# Designing a minibinder for an SCP2 domain

A lone arginine stands out among the methionines, small polar residues and exposed backbone that make up one site on an SCP2 domain-containing protein from Obtectomera. Our 91-residue minibinder meets this site with its second and third helices. No affinity experiment backs what follows: structures and outcomes alike are predictions.

Target sequence: MGASQSEPVNISKAELVKRIKRRLSSVDVQKAKEVGGIFAFHVIKGTSVYSWTLDLNAVTVYEGEPEDEPDTVFTLTEHYFKQLVQGKEDPRSIMQAGRCSVTGDIMRAMKLEPYIRLD

Starting binder: MLRFRRFDEAFYIARSRFLSNPDMSEAELEFLEAVLSSALRSLYSEYFSMIDSGASKEEISEVEDIIRRYSRLLNRVMRKLVEERAREEED

Co-folded model of the target and the binder:
């Protein structure tokens, strides 16, 4: 019965995935694959953490953890995650501010922005 | 590189403190998070400066390794902090 009251689904989570998928359908797929890599995002929202994955090898995005080891993992608050996808901050700026944990391939992370922003 | 020795020393002190106290309070975790985040700001500032000035791959790789160690510990601290906050909300 835990679902009798719809948890306030972070509509933005599912909506963010849909919007990023739409964005990905309009990018240059070959250039995206040249960047490549699997990027996992661990997003802190209050007392919970949720995940989504951007796969630039297959040029797709989905909720959850990747099946394969990601090349880069970002951990940040939902506030900064939303700013990143809205184009209000870029990956380098967030990293330089010390506002996220980034593990793995840091240089590849700097090429991420065109494939994650909604606009 | 000798210029990053202080970061290595600070990292191992922070790591030791985190690992030796599995019952850290929210306040202690927040302090440790702030210390690690501040160190990362300094490390990233140096890292991007080196990239912008065309430093060697060897020099850049050394800073990247230090950043990765700090980032992994920060990630563990951030996750533990989420767990601790969730526990306290049960009150």
């Amino acid at each position: 019965m835990g679902a009798s009251q719809s948890e306030p689904v972070n509509i933005s989570k599912a909506e963010l995935v849909k919007r990023i998928k739409r964005r990905l359908s309009s990018v240059d797929v070959q250039k995206a694959k040249e960047v490549g890599g699997i990027f996992a995002f661990h997003v802190i929202k209050g007392t919970s953490v949720y995940s989504w994955t951007l796969d630039l090898n297959a040029v797709t995005v989905y909720e959850g953890e990747p099946e394969d080891e990601p090349d880069t993992v970002f951990t940040l608050t939902e506030h900064y995650f939303k700013q990143l996808v809205q184009g209000k901050e870029d990956p380098r700026s967030i990293m330089q501010a010390g506002r996220c944990s980034v593990t793995g391939d840091i240089m590849r992370a700097m090429k991420l922005e065109p494939y994650i922003r909604l606009d | 590189m000798l210029r990053f020795r202080r970061f290595d020393e600070a990292f191992y002190i922070a790591r030791s403190r985190f690992l030796s106290n599995p019952d850290m309070s929210e306040a202690e975790l927040e302090f440790l998070e702030a210390v690690l985040s501040s160190a990362l700001r300094s490390l990233y500032s140096e890292y991007f400066s080196m990239i912008d000035s065309g430093a060697s791959k060897e020099e850049i790789s050394e800073v990247e390794d230090i950043i990765r160690r700090y980032s992994r510990l920060l990630n563990r601290v951030m996750r533990k902090l989420v767990e601790e906050r969730a526990r306290e909300e049960e009150d």

Binder helix 2 lies against the target's helices, where its D52 forms a salt bridge with that arginine, R92. Helix 3 runs across the target's strands. Each step alters the parent sequence, meaning the best binder so far.

Step 1. Once E64A is made, the binder is expected to grip the target more loosely than the parent sequence does. E64, on helix 3, only grazes target I106 and M107, yet the alanine variant cannot be placed with confidence. Such faint contacts do not explain the loss.

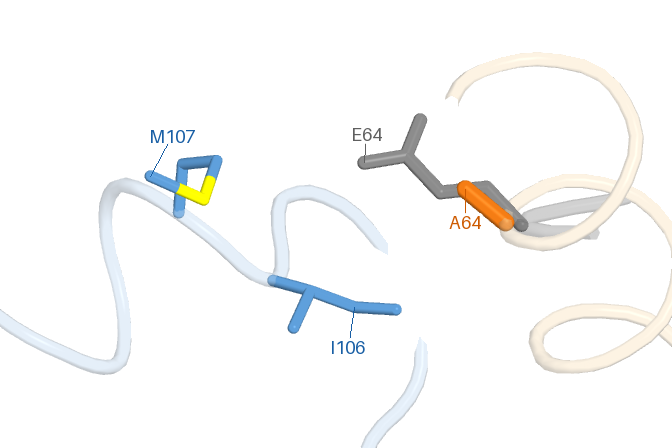
E64A, with the old side chain in gray, the new one in orange and target I106 and M107 in blue. Throughout, dashed lines are the polar contacts of just the one model drawn; the discussion ignores those that don't recur across predictions.

Step 2. The model suggests that S71V leaves affinity lower than before. This helix 3 serine hydrogen bonds to the backbone of target V102 and, through its own backbone, to target S101. The variant has no reliable bound position, perhaps because branched valine has no hydroxyl and crowds the strand.

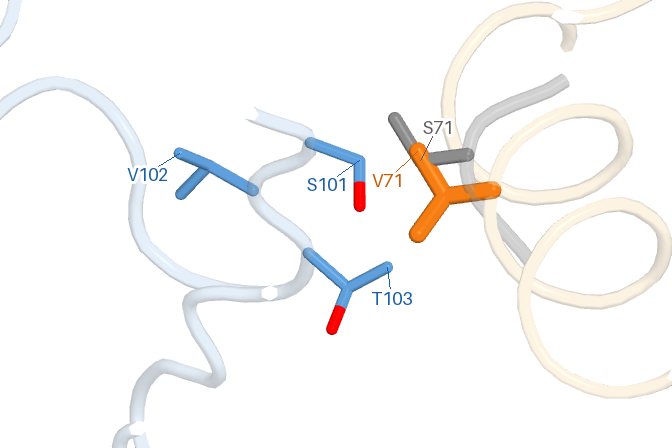
S71V beside target S101, V102 and T103.

Step 3. F48L/R79N versus the parent sequence, in predicted binding: advantage to the parent. On helix 2, F48 nestles among target R92, M95, Q96 and M110, and leucine no longer reaches M95. On helix 3, N79 loses the arginine's hydrogen bond to target H42. Either change could be responsible.

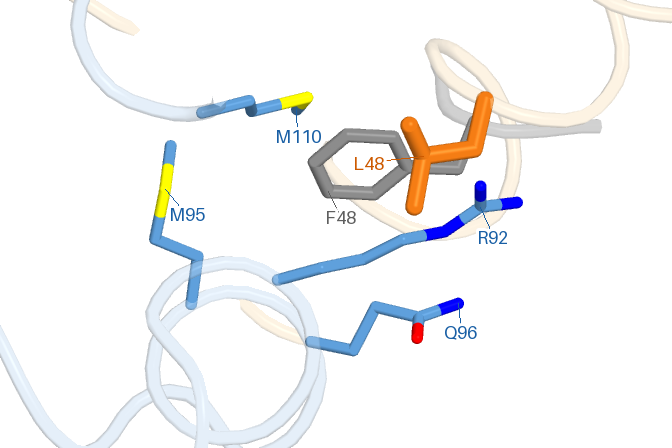
F48L among target R92, M95, Q96 and M110.

Step 4. As a result of I51S, computed affinity decreases. I51, on helix 2, rests against target M107, which serine hardly reaches. Other contacts shift too, with hydrogen bonds to the target backbone lost at G98 and G104 and gained at V102. The methionine probably prefers a hydrophobic neighbor.

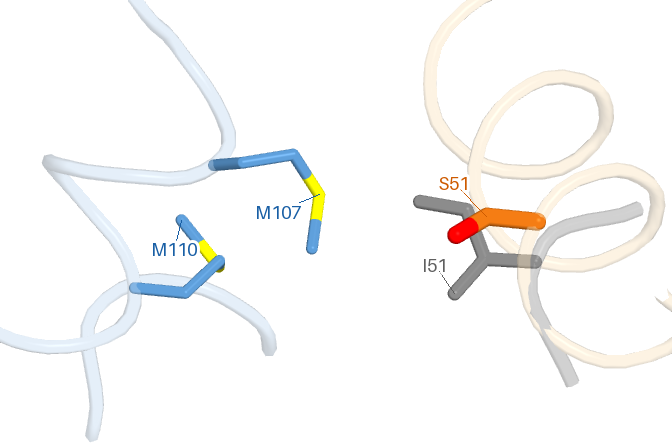
I51S near target M107 and M110.

Step 5. Introduced into helix 3, I67V/R79S compromises modelled affinity. Valine keeps the isoleucine's contact with target I106, while S79 lets go of target H42. Binder L74 and V82 also lose some packing, and neither change can be singled out as the cause.

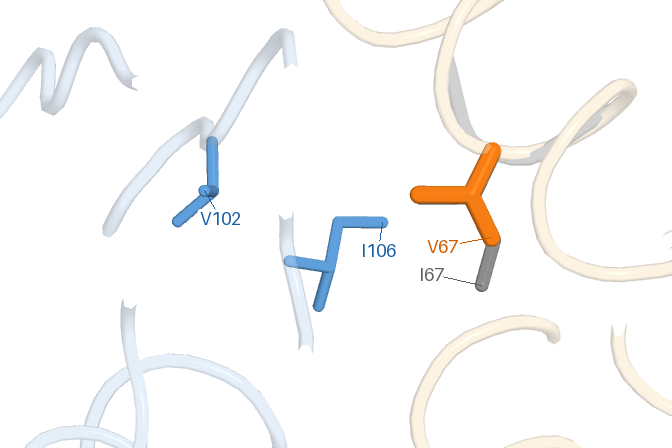
I67V beside target V102 and I106.

Step 6. So here's the deal with E89I: it is predicted to bind about the same. Both side chains lean on target loop residue T47 from the end of helix 3, so a more hydrophobic one seems to add nothing. The parent sequence stays.

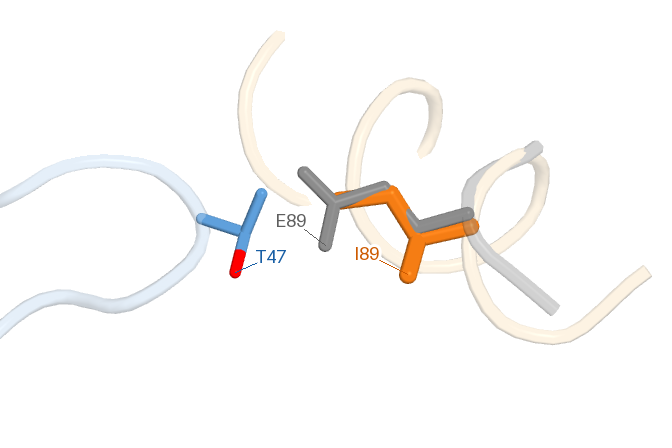
E89I next to target T47.

Step 7. With F48D in place, the binder's predicted grip is far looser. The ring that sits against target R92, M95, Q96 and M110 is gone, and no convincing complex emerges. Aspartate might look like a partner for the arginine, but a short, charged side chain is probably a poor fit between methionines.

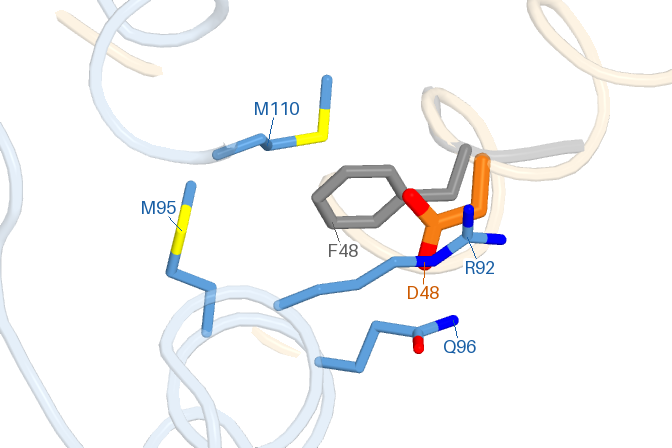
F48D laid onto the parent's pose, with target R92, M95, Q96 and M110.

Step 8. According to the model, E64L/M78I lowers affinity. L64 only brushes target I106. Further along helix 3, M78 touches target I44 and T75, whereas isoleucine keeps just I44. Binder S37, R68 and S71 also lose hydrogen bonds, though Y44 gains one. The effects of the paired changes cannot be separated.

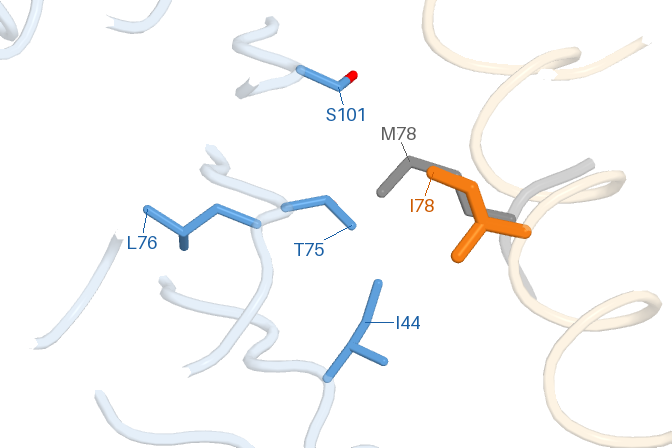
M78I with target I44, T75, L76 and S101.

Step 9. A86L/E89N against the parent sequence: a predicted tie. L86 meets target T47 just as alanine does, while N89 nearly loses touch with it. The end of helix 3 again looks tolerant, and neither change is kept.

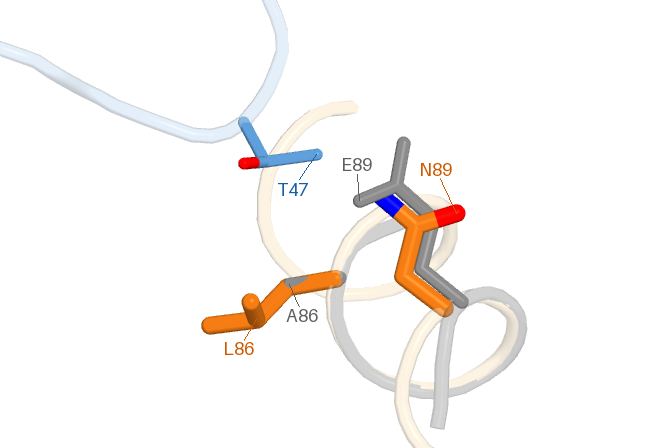
A86L/E89N around target T47.

Step 10. With E64K, computed affinity falls sharply. The glutamate's light touch on target I106 and M107 gives way to a complex too uncertain to interpret. Every variant lacking E64 has fared worse, so its negative charge may matter, though no direct contact shows why.

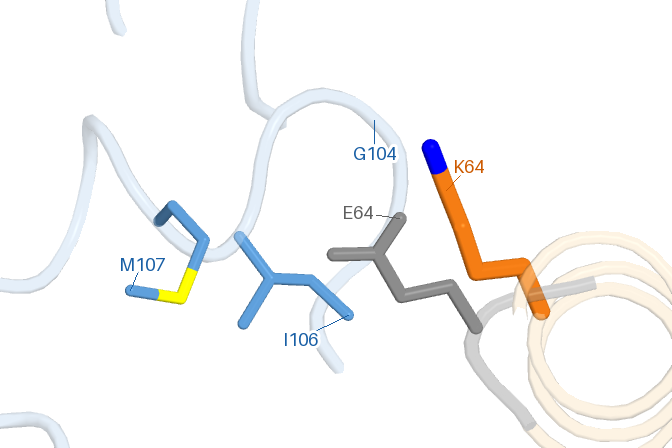
E64K near target G104, I106 and M107.

Step 11. Introducing L74Y improves predicted affinity. Like leucine, the tyrosine on helix 3 lies against target S101, and the differences appear elsewhere. Binder Y44 gains a hydrogen bond to the backbone of target V102, and binder Y47 reaches target M107. Binder S71 trades its bonds to target S101 and V102 for one to T103, while binder R68 releases target G104. The larger ring may seat the helices more favorably. L74Y joins the parent sequence.

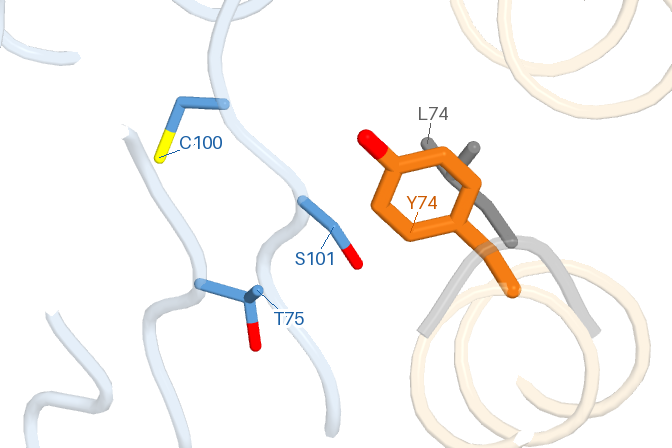
L74Y beside target T75, C100 and S101.

Step 12. Here's the deal with S45N/R79K: the model has it binding better. On helix 2, S45 scarcely reaches target Q96, but asparagine rests against it and hydrogen bonds to both its side chain and its backbone. K79 gives up what is by now a marginal contact with target H42, and binder S37 loses its bond to target G98. N45 is the likelier source of the gain, but it is not tested alone. Both changes carry forward.

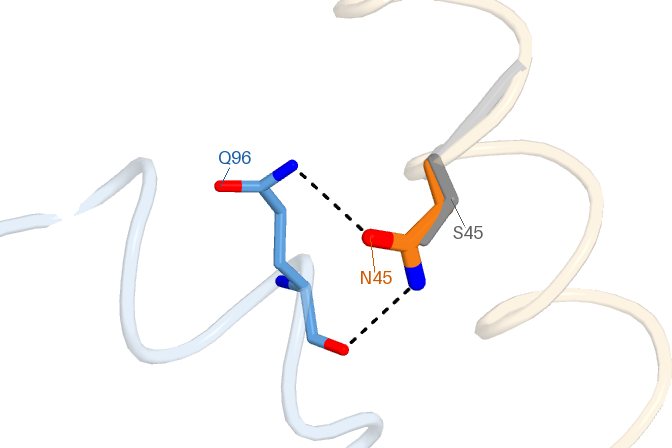
S45N next to target Q96.

Step 13. Once R41Q is made, the binder is expected to hold on about as tightly as its parent. On helix 2, glutamine keeps the arginine's packing against target A97 and G98 and its bond to the Q96 backbone, and adds a bond to the A97 backbone. Binder S37 regains its hydrogen bond, but binder N45 loses its bond to the target backbone. The trades seem to cancel, and R41 stays.

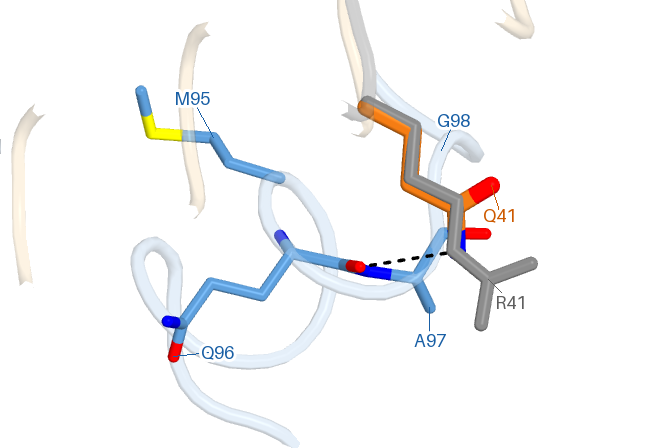
R41Q with target M95, Q96, A97 and G98.

Step 14. The model suggests that R68N leaves affinity higher than before. In the current parent, R68 on helix 3 has no stable partner on the target. Asparagine hydrogen bonds to the backbone of target G104, and binder R72 settles against target T103. A short amide plausibly suits the close approach that glycine allows. The change is kept.

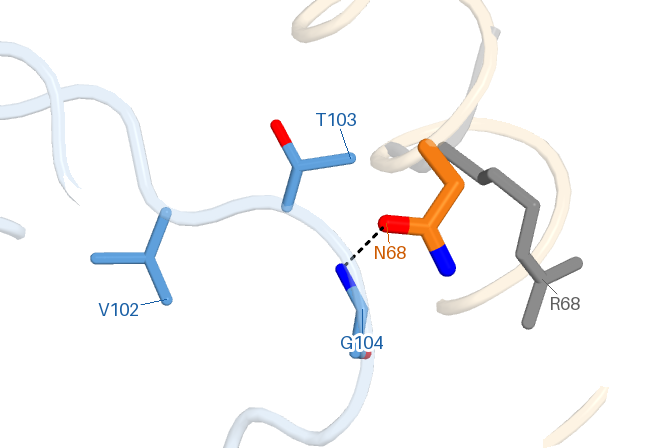
R68N beside target V102, T103 and G104.

Step 15. N68H versus the new parent sequence, in predicted binding: a large advantage to the parent. Histidine still bonds to the backbone of target G104, but binder S71 and R72 both lose hold of target T103, with S71 returning to the target backbone at V102. The ring may make its own bond at its neighbors' expense. N68 stays.

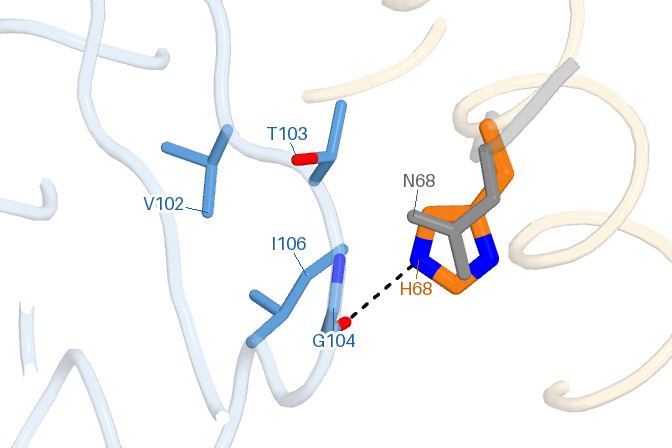
N68H with target V102, T103, G104 and I106.

Step 16. After M78L, computed affinity holds. Methionine and leucine both reach from helix 3 to target I44, and either seems to supply enough hydrophobic surface. The parent sequence keeps M78.

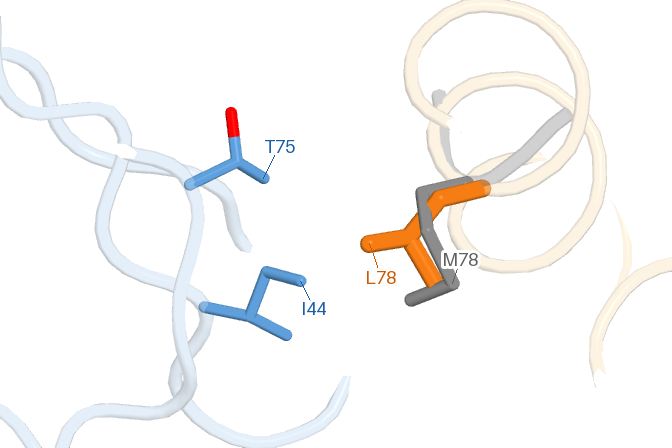
M78L near target I44 and T75.

Step 17. Introduced into the binder, N75A weakens predicted affinity. From helix 3, the asparagine hydrogen bonds to target T75, S101 and T103, while alanine merely skims T75. An amide can both donate and accept hydrogen bonds, which likely suits this cluster of hydroxyls. N75 stays.

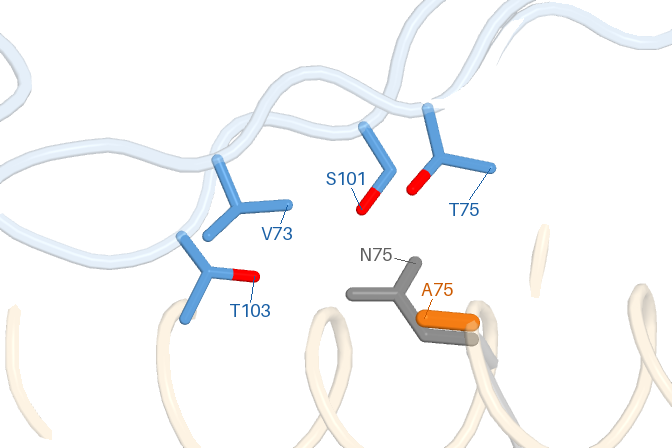
N75A among target V73, T75, S101 and T103.

The best design overall is the one from step 14. It carries S45N/R68N/L74Y/R79K and is predicted to bind far better than the starting binder, with a confidently modelled interface.

Final binder: MLRFRRFDEAFYIARSRFLSNPDMSEAELEFLEAVLSSALRSLYNEYFSMIDSGASKEEISEVEDIINRYSRLYNRVMKKLVEERAREEED

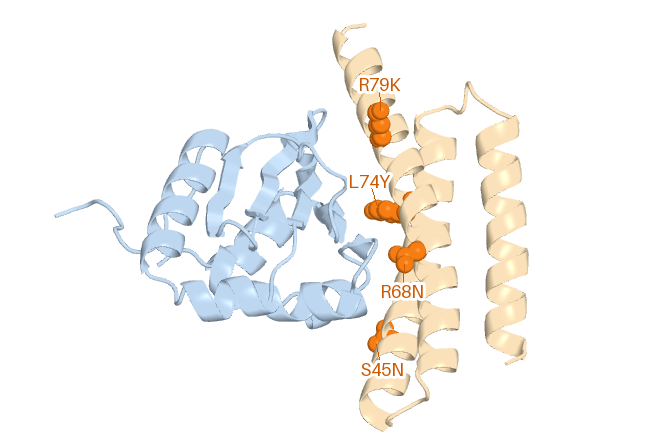
The final complex, with the target in pale blue, the binder in pale orange and the S45N/R68N/L74Y/R79K side chains as orange spheres.

So what does this target want? Against its helices, the predictions favor large hydrophobic side chains: binder F48 by target M95 and M110, and binder Y47, I51 and I67 over target I106 and M107. Polar partners border this patch, with binder D52 facing target R92 and binder N45 facing target Q96.

Along the target's strands and the turn at G104, the predictions favor compact hydrogen-bonding side chains, namely binder N68, S71 and N75, with a tyrosine beside them at 74. They also favor keeping binder E64, for reasons the contacts leave open. There is more freedom elsewhere on the binder, where glutamine at 41, leucine at 78 and the replacements tried at 86 and 89 make little computed difference.

The clearest things to avoid in the binder are aspartate at 48, lysine at 64 and histidine at 68, followed by serine at 51, valine at 71 and alanine at 64 or 75. Above all, the predictions favor side chains that reach their own partner while leaving their neighbors well seated.